# Side-chain swaps in a minibinder against an Actinomycetes phosphodiesterase

The target was a phosphodiesterase from Actinomycetes, or possibly one domain of it: MLAGLAGVAGTALGGFFSVLRRIRHPRPIHPHGLVLTGQATWIRDAAPSGIGWIDDARGTPVEVTARLSRGVGLPDRLPDVLGLALRLHDDDGGHADVLLASTGIGFPFRFVLVPRRSATGATFGSLLPYRSARGPVLICARSVPPRVLPADLGRLRRSLKEQPWQVRLYHAAPIDKWHPFADVVLRPAAEMDSAELRFDPVGHPLPGSTTYLWARRLRDPSYRAAQRGTSGVGRGRSPGIAGAIL

The starting design was a helical minibinder of 73 residues: SPLEFVKKFLKSTKEKVKETAKKNPAAAALIASDGLSLALNYVFIHVKDEEEKKEAEKIFEKTWEEFEKILAQ

The site on the target was largely hydrophobic. It combined helical residues such as F16, V19, I23, F111 and R217 with loop residues such as V112, L113, L127, L128, P129 and W214.

Every structure and every effect on binding described here came from computation, not experiment. Each candidate was built on the best design so far, called the baseline, and compared with it.

## E68W

With E68W in place, predicted binding fell. The swap put a bulky aromatic ring in place of a glutamate on binder helix 3. Neither the start nor this candidate had a reliable pose, so contacts could not explain the drop. The start remained the baseline.

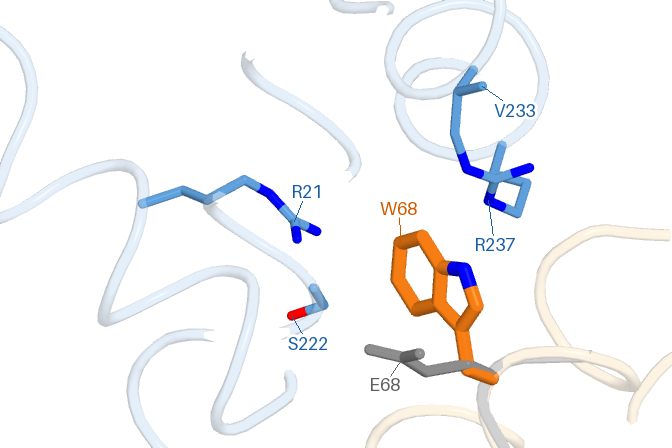
E68W near target R21, S222, V233 and R237 (blue), with the old binder laid onto the new pose, the old side chain gray and the new one orange. In every panel, a dashed line is a polar contact in that particular model; the discussion ignores those that don't recur across predictions.

## D34I

Introducing D34I lowered predicted binding. Isoleucine removed a negative charge from binder helix 2, but the binder still could not be placed with confidence, leaving the cause unclear. The swap was dropped.

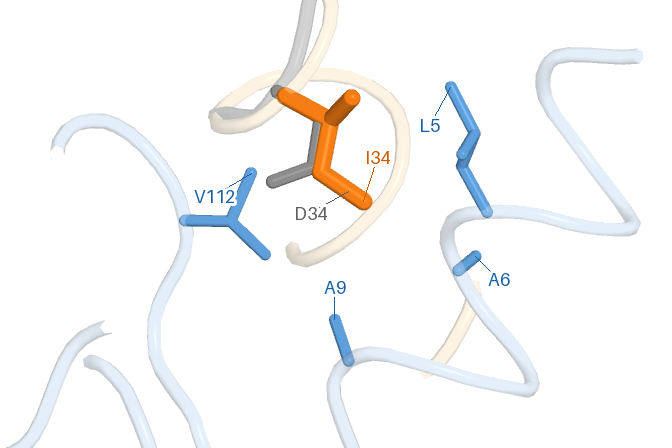
D34I with target L5, A6, A9 and V112, the old binder overlaid on the new pose.

## L30F and W64F

Consider L30F with W64F: modelled affinity was lower than the baseline's. One swap enlarged a side chain on helix 2, and the other shrank an aromatic on helix 3. There was no trustworthy pose to interpret, and neither was kept.

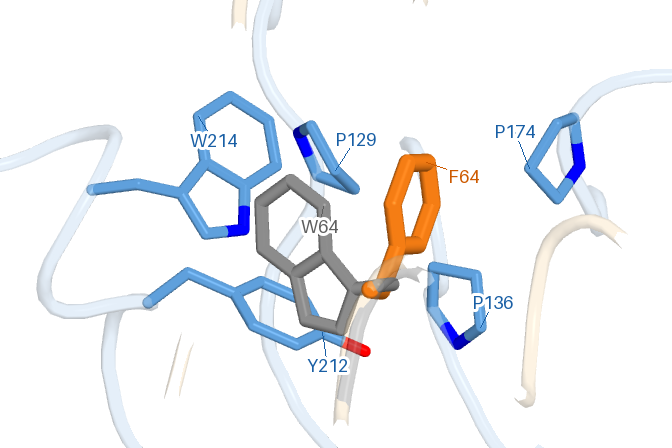
W64F with target P129, P136, P174, Y212 and W214, the old binder overlaid on the new pose.

## D34N

For D34N, the prediction was a large improvement. The binder now had a defined pose, in which N34 packed against target V112 and L113 and hydrogen-bonded to the L113 backbone. Asparagine is about the size of aspartate, but it is neutral and can donate hydrogen bonds. It probably satisfied the loop's backbone without burying a charge, a combination neither aspartate nor isoleucine offered. This candidate became the baseline.

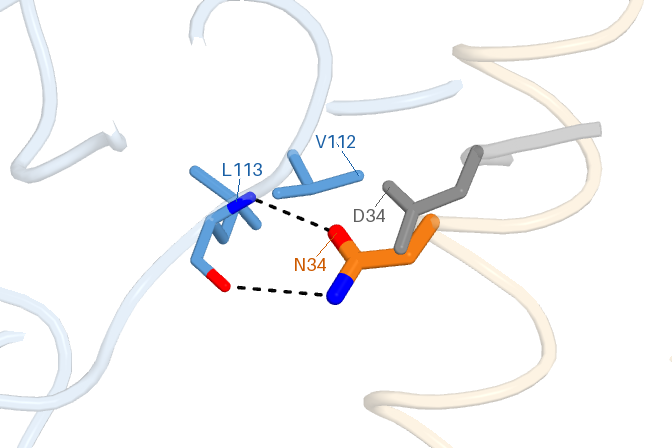
D34N beside target V112 and L113.

## P25K and F44V

The variant with P25K and F44V was expected to bind far more strongly than the baseline. On helix 2, P25 had made no consistent contact, whereas K25 lay against target I23. F44 had rested on target P129 and W214, while the smaller V44 kept P129, left W214 and reached L2 and P136.

Lysine's long hydrocarbon stem may have suited I23, and valine may have fitted better by the prolines, but their contributions could not be separated. Both were carried forward.

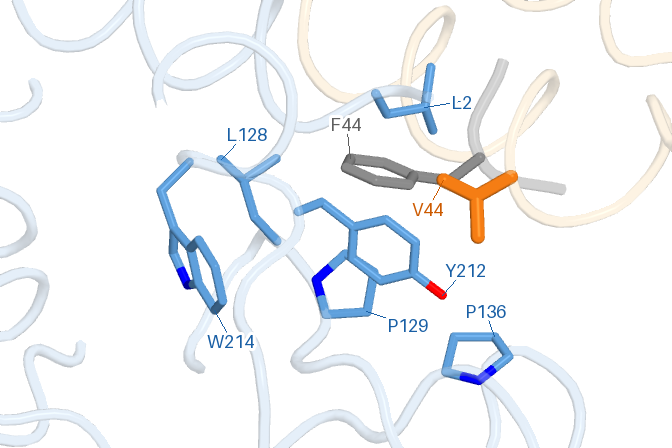
F44V among target L2, L128, P129, P136, Y212 and W214.

## L30V and L40K

With L30V and L40K in place, predicted binding stayed about level. The pose was different: L30 had packed against target L113 and P115, but V30 only grazed F17. Further along helix 2, L40 had brushed target L5 and L128, whereas K40 packed against L128 and W214 and hydrogen-bonded to the L246 backbone. Gain and loss may have cancelled, and the baseline stood.

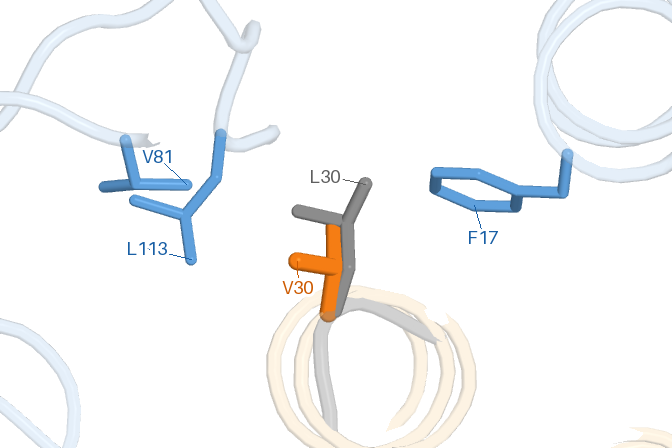
L30V with target F17, V81 and L113, the old binder overlaid on the new pose.

## S33V and N34L

Introducing S33V and N34L sharply lowered predicted binding, and no reliable pose remained. S33 had only skimmed target L113, while N34 had held the V112–L113 loop. Leucine's side chain cannot make asparagine's hydrogen bond, a likely cause that also fitted the D34I result, though S33V may have contributed. Both were discarded.

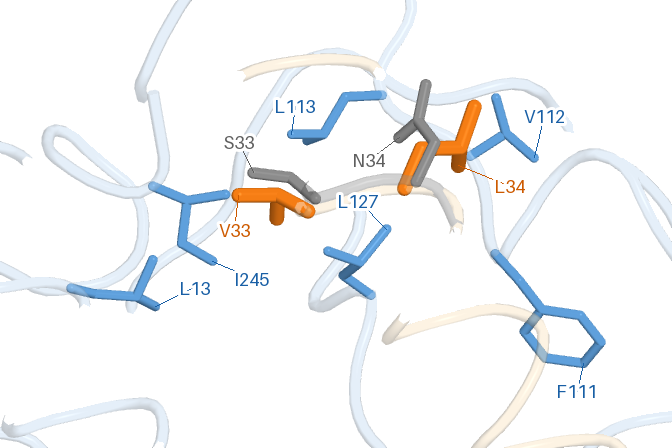
N34L and S33V with target L13, F111, V112, L113, L127 and I245, the variant overlaid on the earlier design's pose.

## L40I and F60Y

Consider L40I with F60Y: computed affinity rose above the baseline's. In a shifted pose, I40 packed against target L128 and W214, where leucine had only brushed L5 and L128. On helix 3, F60 had leaned on target L5, and Y60 met W214 instead. Both new side chains thus lay against the tryptophan, whose broad ring plausibly rewarded the extra cover. The pair entered the baseline together.

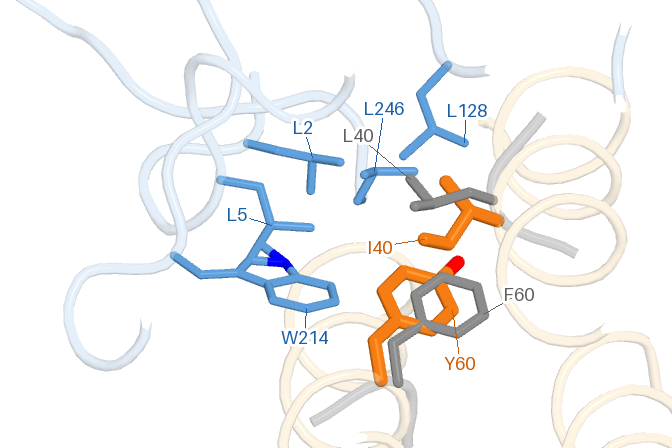
L40I and F60Y with target L2, L5, L128, W214 and L246.

## E68T

For E68T, the prediction was essentially no change. The pose shifted, but neither glutamate nor threonine made lasting contact from this spot late in helix 3, which probably explained the indifference. The baseline kept E68.

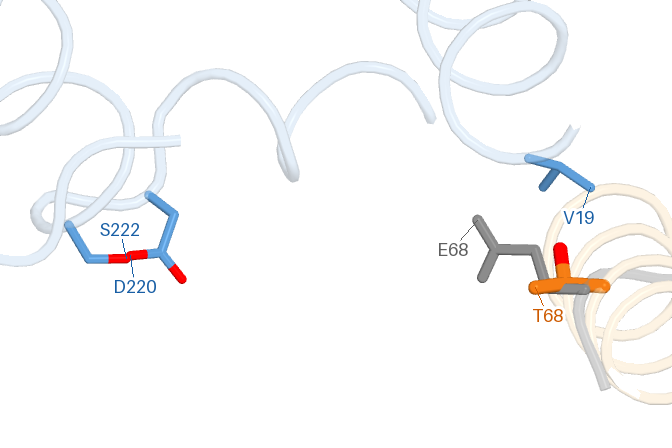
E68T with target V19, D220 and S222.

## L30F and E50D

The variant with L30F and E50D was expected to bind more weakly than the baseline. As the pose moved, F30 retained leucine's contacts with target L113 and P115 but traded F16 for V81. Position 50, on helix 3, had no stable contact in either form. The larger ring may have fitted less well, although L30F was never tested alone. Neither swap was adopted.

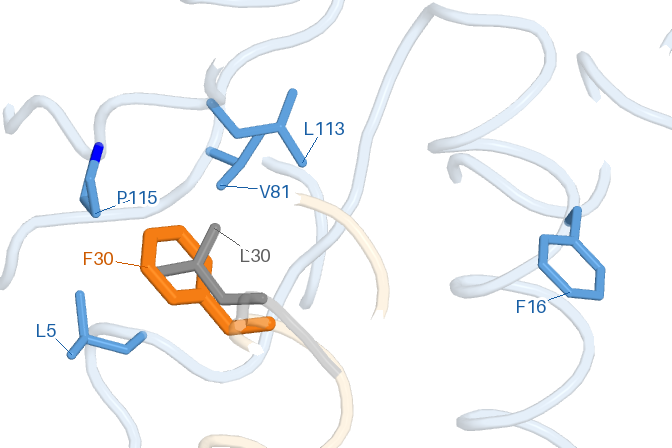
L30F among target L5, F16, V81, L113 and P115.

## E65K

With E65K in place, modelled binding held roughly steady. E65, on helix 3, had only grazed target R217, and K65 made no persistent contact in the adjusted pose. So marginal a contact was apparently cheap to lose. The baseline was unchanged.

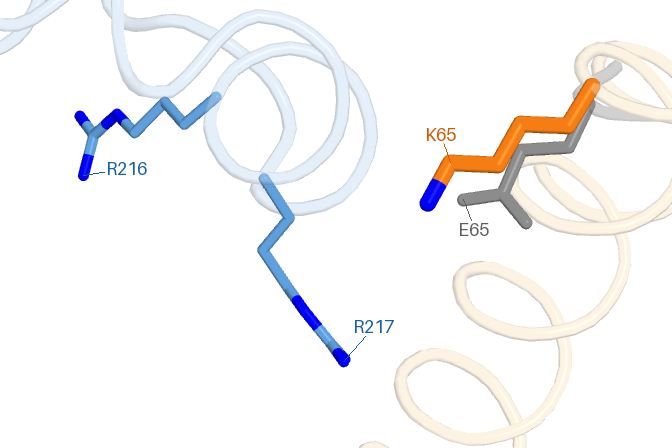
E65K with target R216 and R217.

## E61K

Introducing E61K left predicted binding about the same. E61 had packed against target R217 from helix 3, and lysine put a positive charge close to that arginine. Like charges repel, so the contacts did not explain the tolerance, though the pose did shift. E61 stayed.

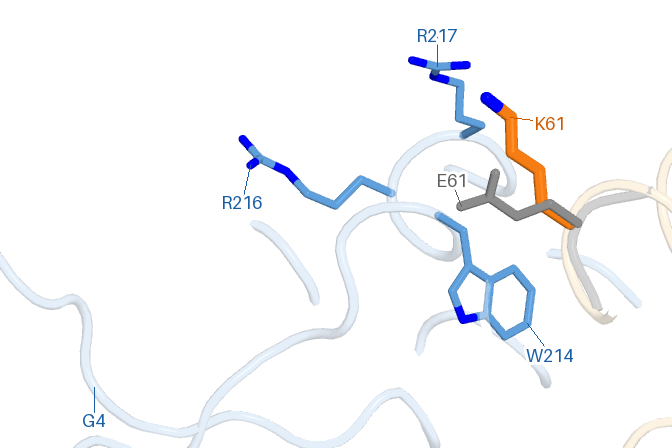
E61K with target G4, W214, R216 and R217.

## E57F and E65Y

Consider E57F with E65Y, both on helix 3: predicted affinity went down. E57 had lightly touched target L5, A244 and L246, whereas F57 packed against Y212 and W214. Y65 exchanged a glancing contact with target R217 for one with L218. The new packing came with a shifted pose that may have fitted less well overall, and the pair was set aside.

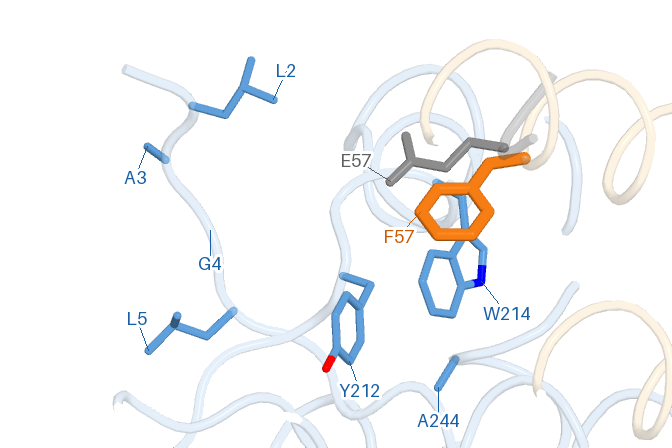
E57F with target L2, A3, G4, L5, Y212, W214 and A244.

## S37P and E68L

For S37P with E68L, the prediction was much weaker binding. S37, on helix 2, had hydrogen-bonded to the backbone of target F111 and packed against L127. P37 touched L127 and L128 but lost the bond, and in the shifted pose binder L38 came away from F111. L68 gained a contact with target V19 that glutamate had lacked.

Proline was the likelier culprit, since it has no hydrogen-bond donor and tends to distort helices, but it was not tested alone. Both swaps were dropped.

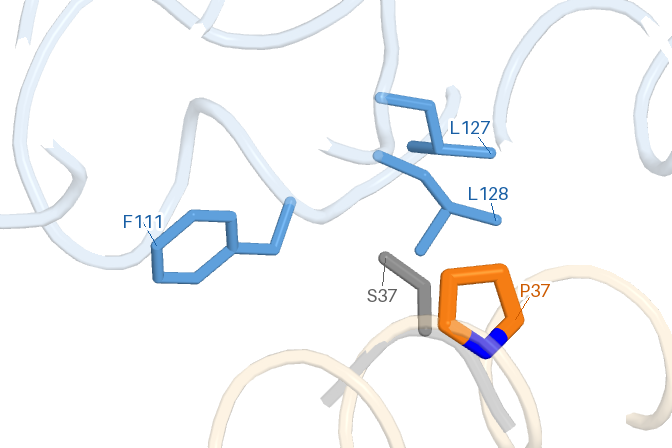
S37P beside target F111, L127 and L128.

## E57Y

The E57Y variant was expected to bind far more weakly than the baseline. Tyrosine replaced glutamate's light contacts with target L5, A244 and L246 by packing against W214. Meanwhile the pose moved, and binder K25, W64 and L71 lost target I23, G15 and V19, respectively. As with F57, an aromatic ring here seemed to gain local packing at the expense of the wider fit. E57 was retained.

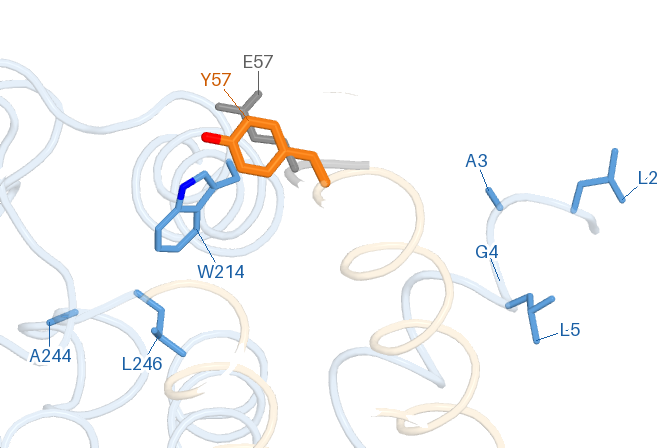
E57Y with target L2, A3, G4, L5, W214, A244 and L246.

## L71P

With L71P in place, computed binding barely moved. L71 had packed against target V19, while P71 only skimmed T11 and A12. As the pose shifted, binder K25, S33 and W64 lost target I23, F16 and G15, but K25, A28 and A29 picked up F16, L13 and F17. Those gains may have compensated, and a proline so near the chain's end probably disturbed little of helix 3. The swap was not kept.

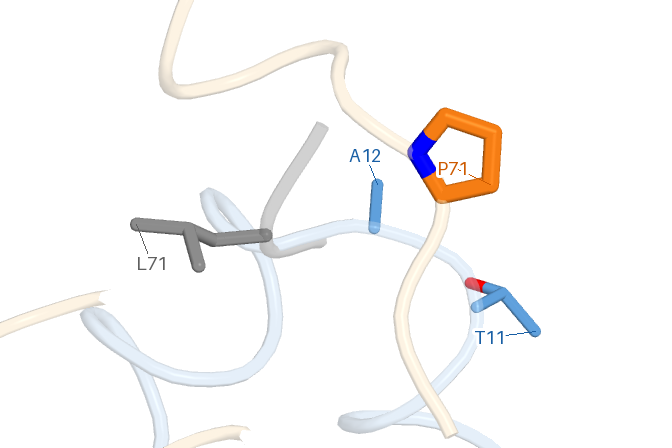
L71P with target T11 and A12, the old binder overlaid on the new pose.

## A26Y and E61F

Introducing A26Y and E61F left predicted binding on par with the baseline's. On helix 2, A26 had just brushed target L20, I23 and V72. In a shifted pose, Y26 packed against F17, L20, V72, L74 and D80, with hydrogen bonds to D80 and the V81 backbone. F61 lost glutamate's contact with target R217 and found no steady replacement. The swaps may have offset each other, but the contacts did not clearly explain why so much packing brought no gain. Neither was carried forward.

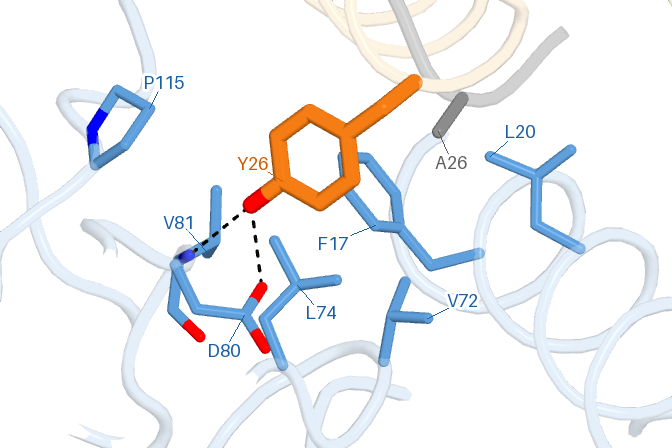
A26Y among target F17, L20, V72, L74, D80, V81 and P115.

## The final design

The best design combined D34N, P25K, F44V, L40I and F60Y. It had a confidently modelled interface and was predicted to bind far better than the start.

Its sequence was: SPLEFVKKFLKSTKEKVKETAKKNKAAAALIASNGLSLAINYVVIHVKDEEEKKEAEKIYEKTWEEFEKILAQ

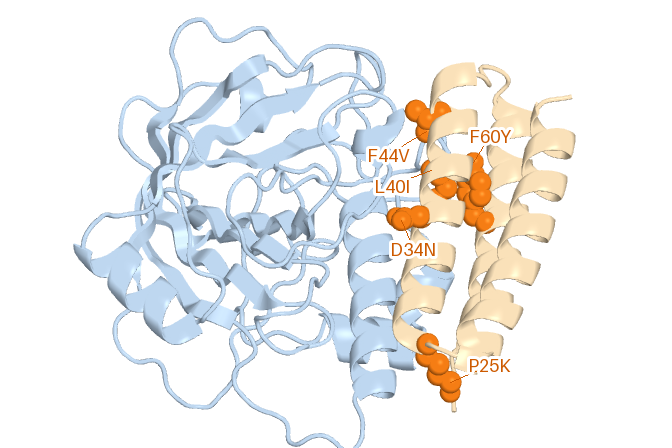
The final complex, with the target pale blue, the binder pale orange and the side chains that differ from the start as orange spheres.

## What this target wants from a binder

The predictions favored a helix 2 that set small, neutral polar side chains against the target's backbone. Asparagine at binder position 34, bonded to target L113, had the clearest support. Binder S37 and N41 bonded to the backbones of F111 and L127, though N41 was never varied.

Around those bonds, the favored design used moderately sized hydrophobic groups: L30 against target F16, L113 and P115, V44 against P129 and P136, and the untested L38 and I45 against F111. Binder I40 and Y60 covered target W214, while K25, W64 and L71 lined the helix bearing G15, V19 and I23. The evidence for positions 25, 30, 37, 40, 44 and 60 came only from paired swaps.

The predictions argued against aspartate or aliphatic side chains at 34 and aromatics at 57, and less directly against proline at 37 and phenylalanine at 30. Lysine at 61 or 65, threonine at 68 and proline at 71 were tolerated without benefit. Overall, they favored keeping the backbone hydrogen bonds and the fit of the whole interface over adding bulk at any one spot.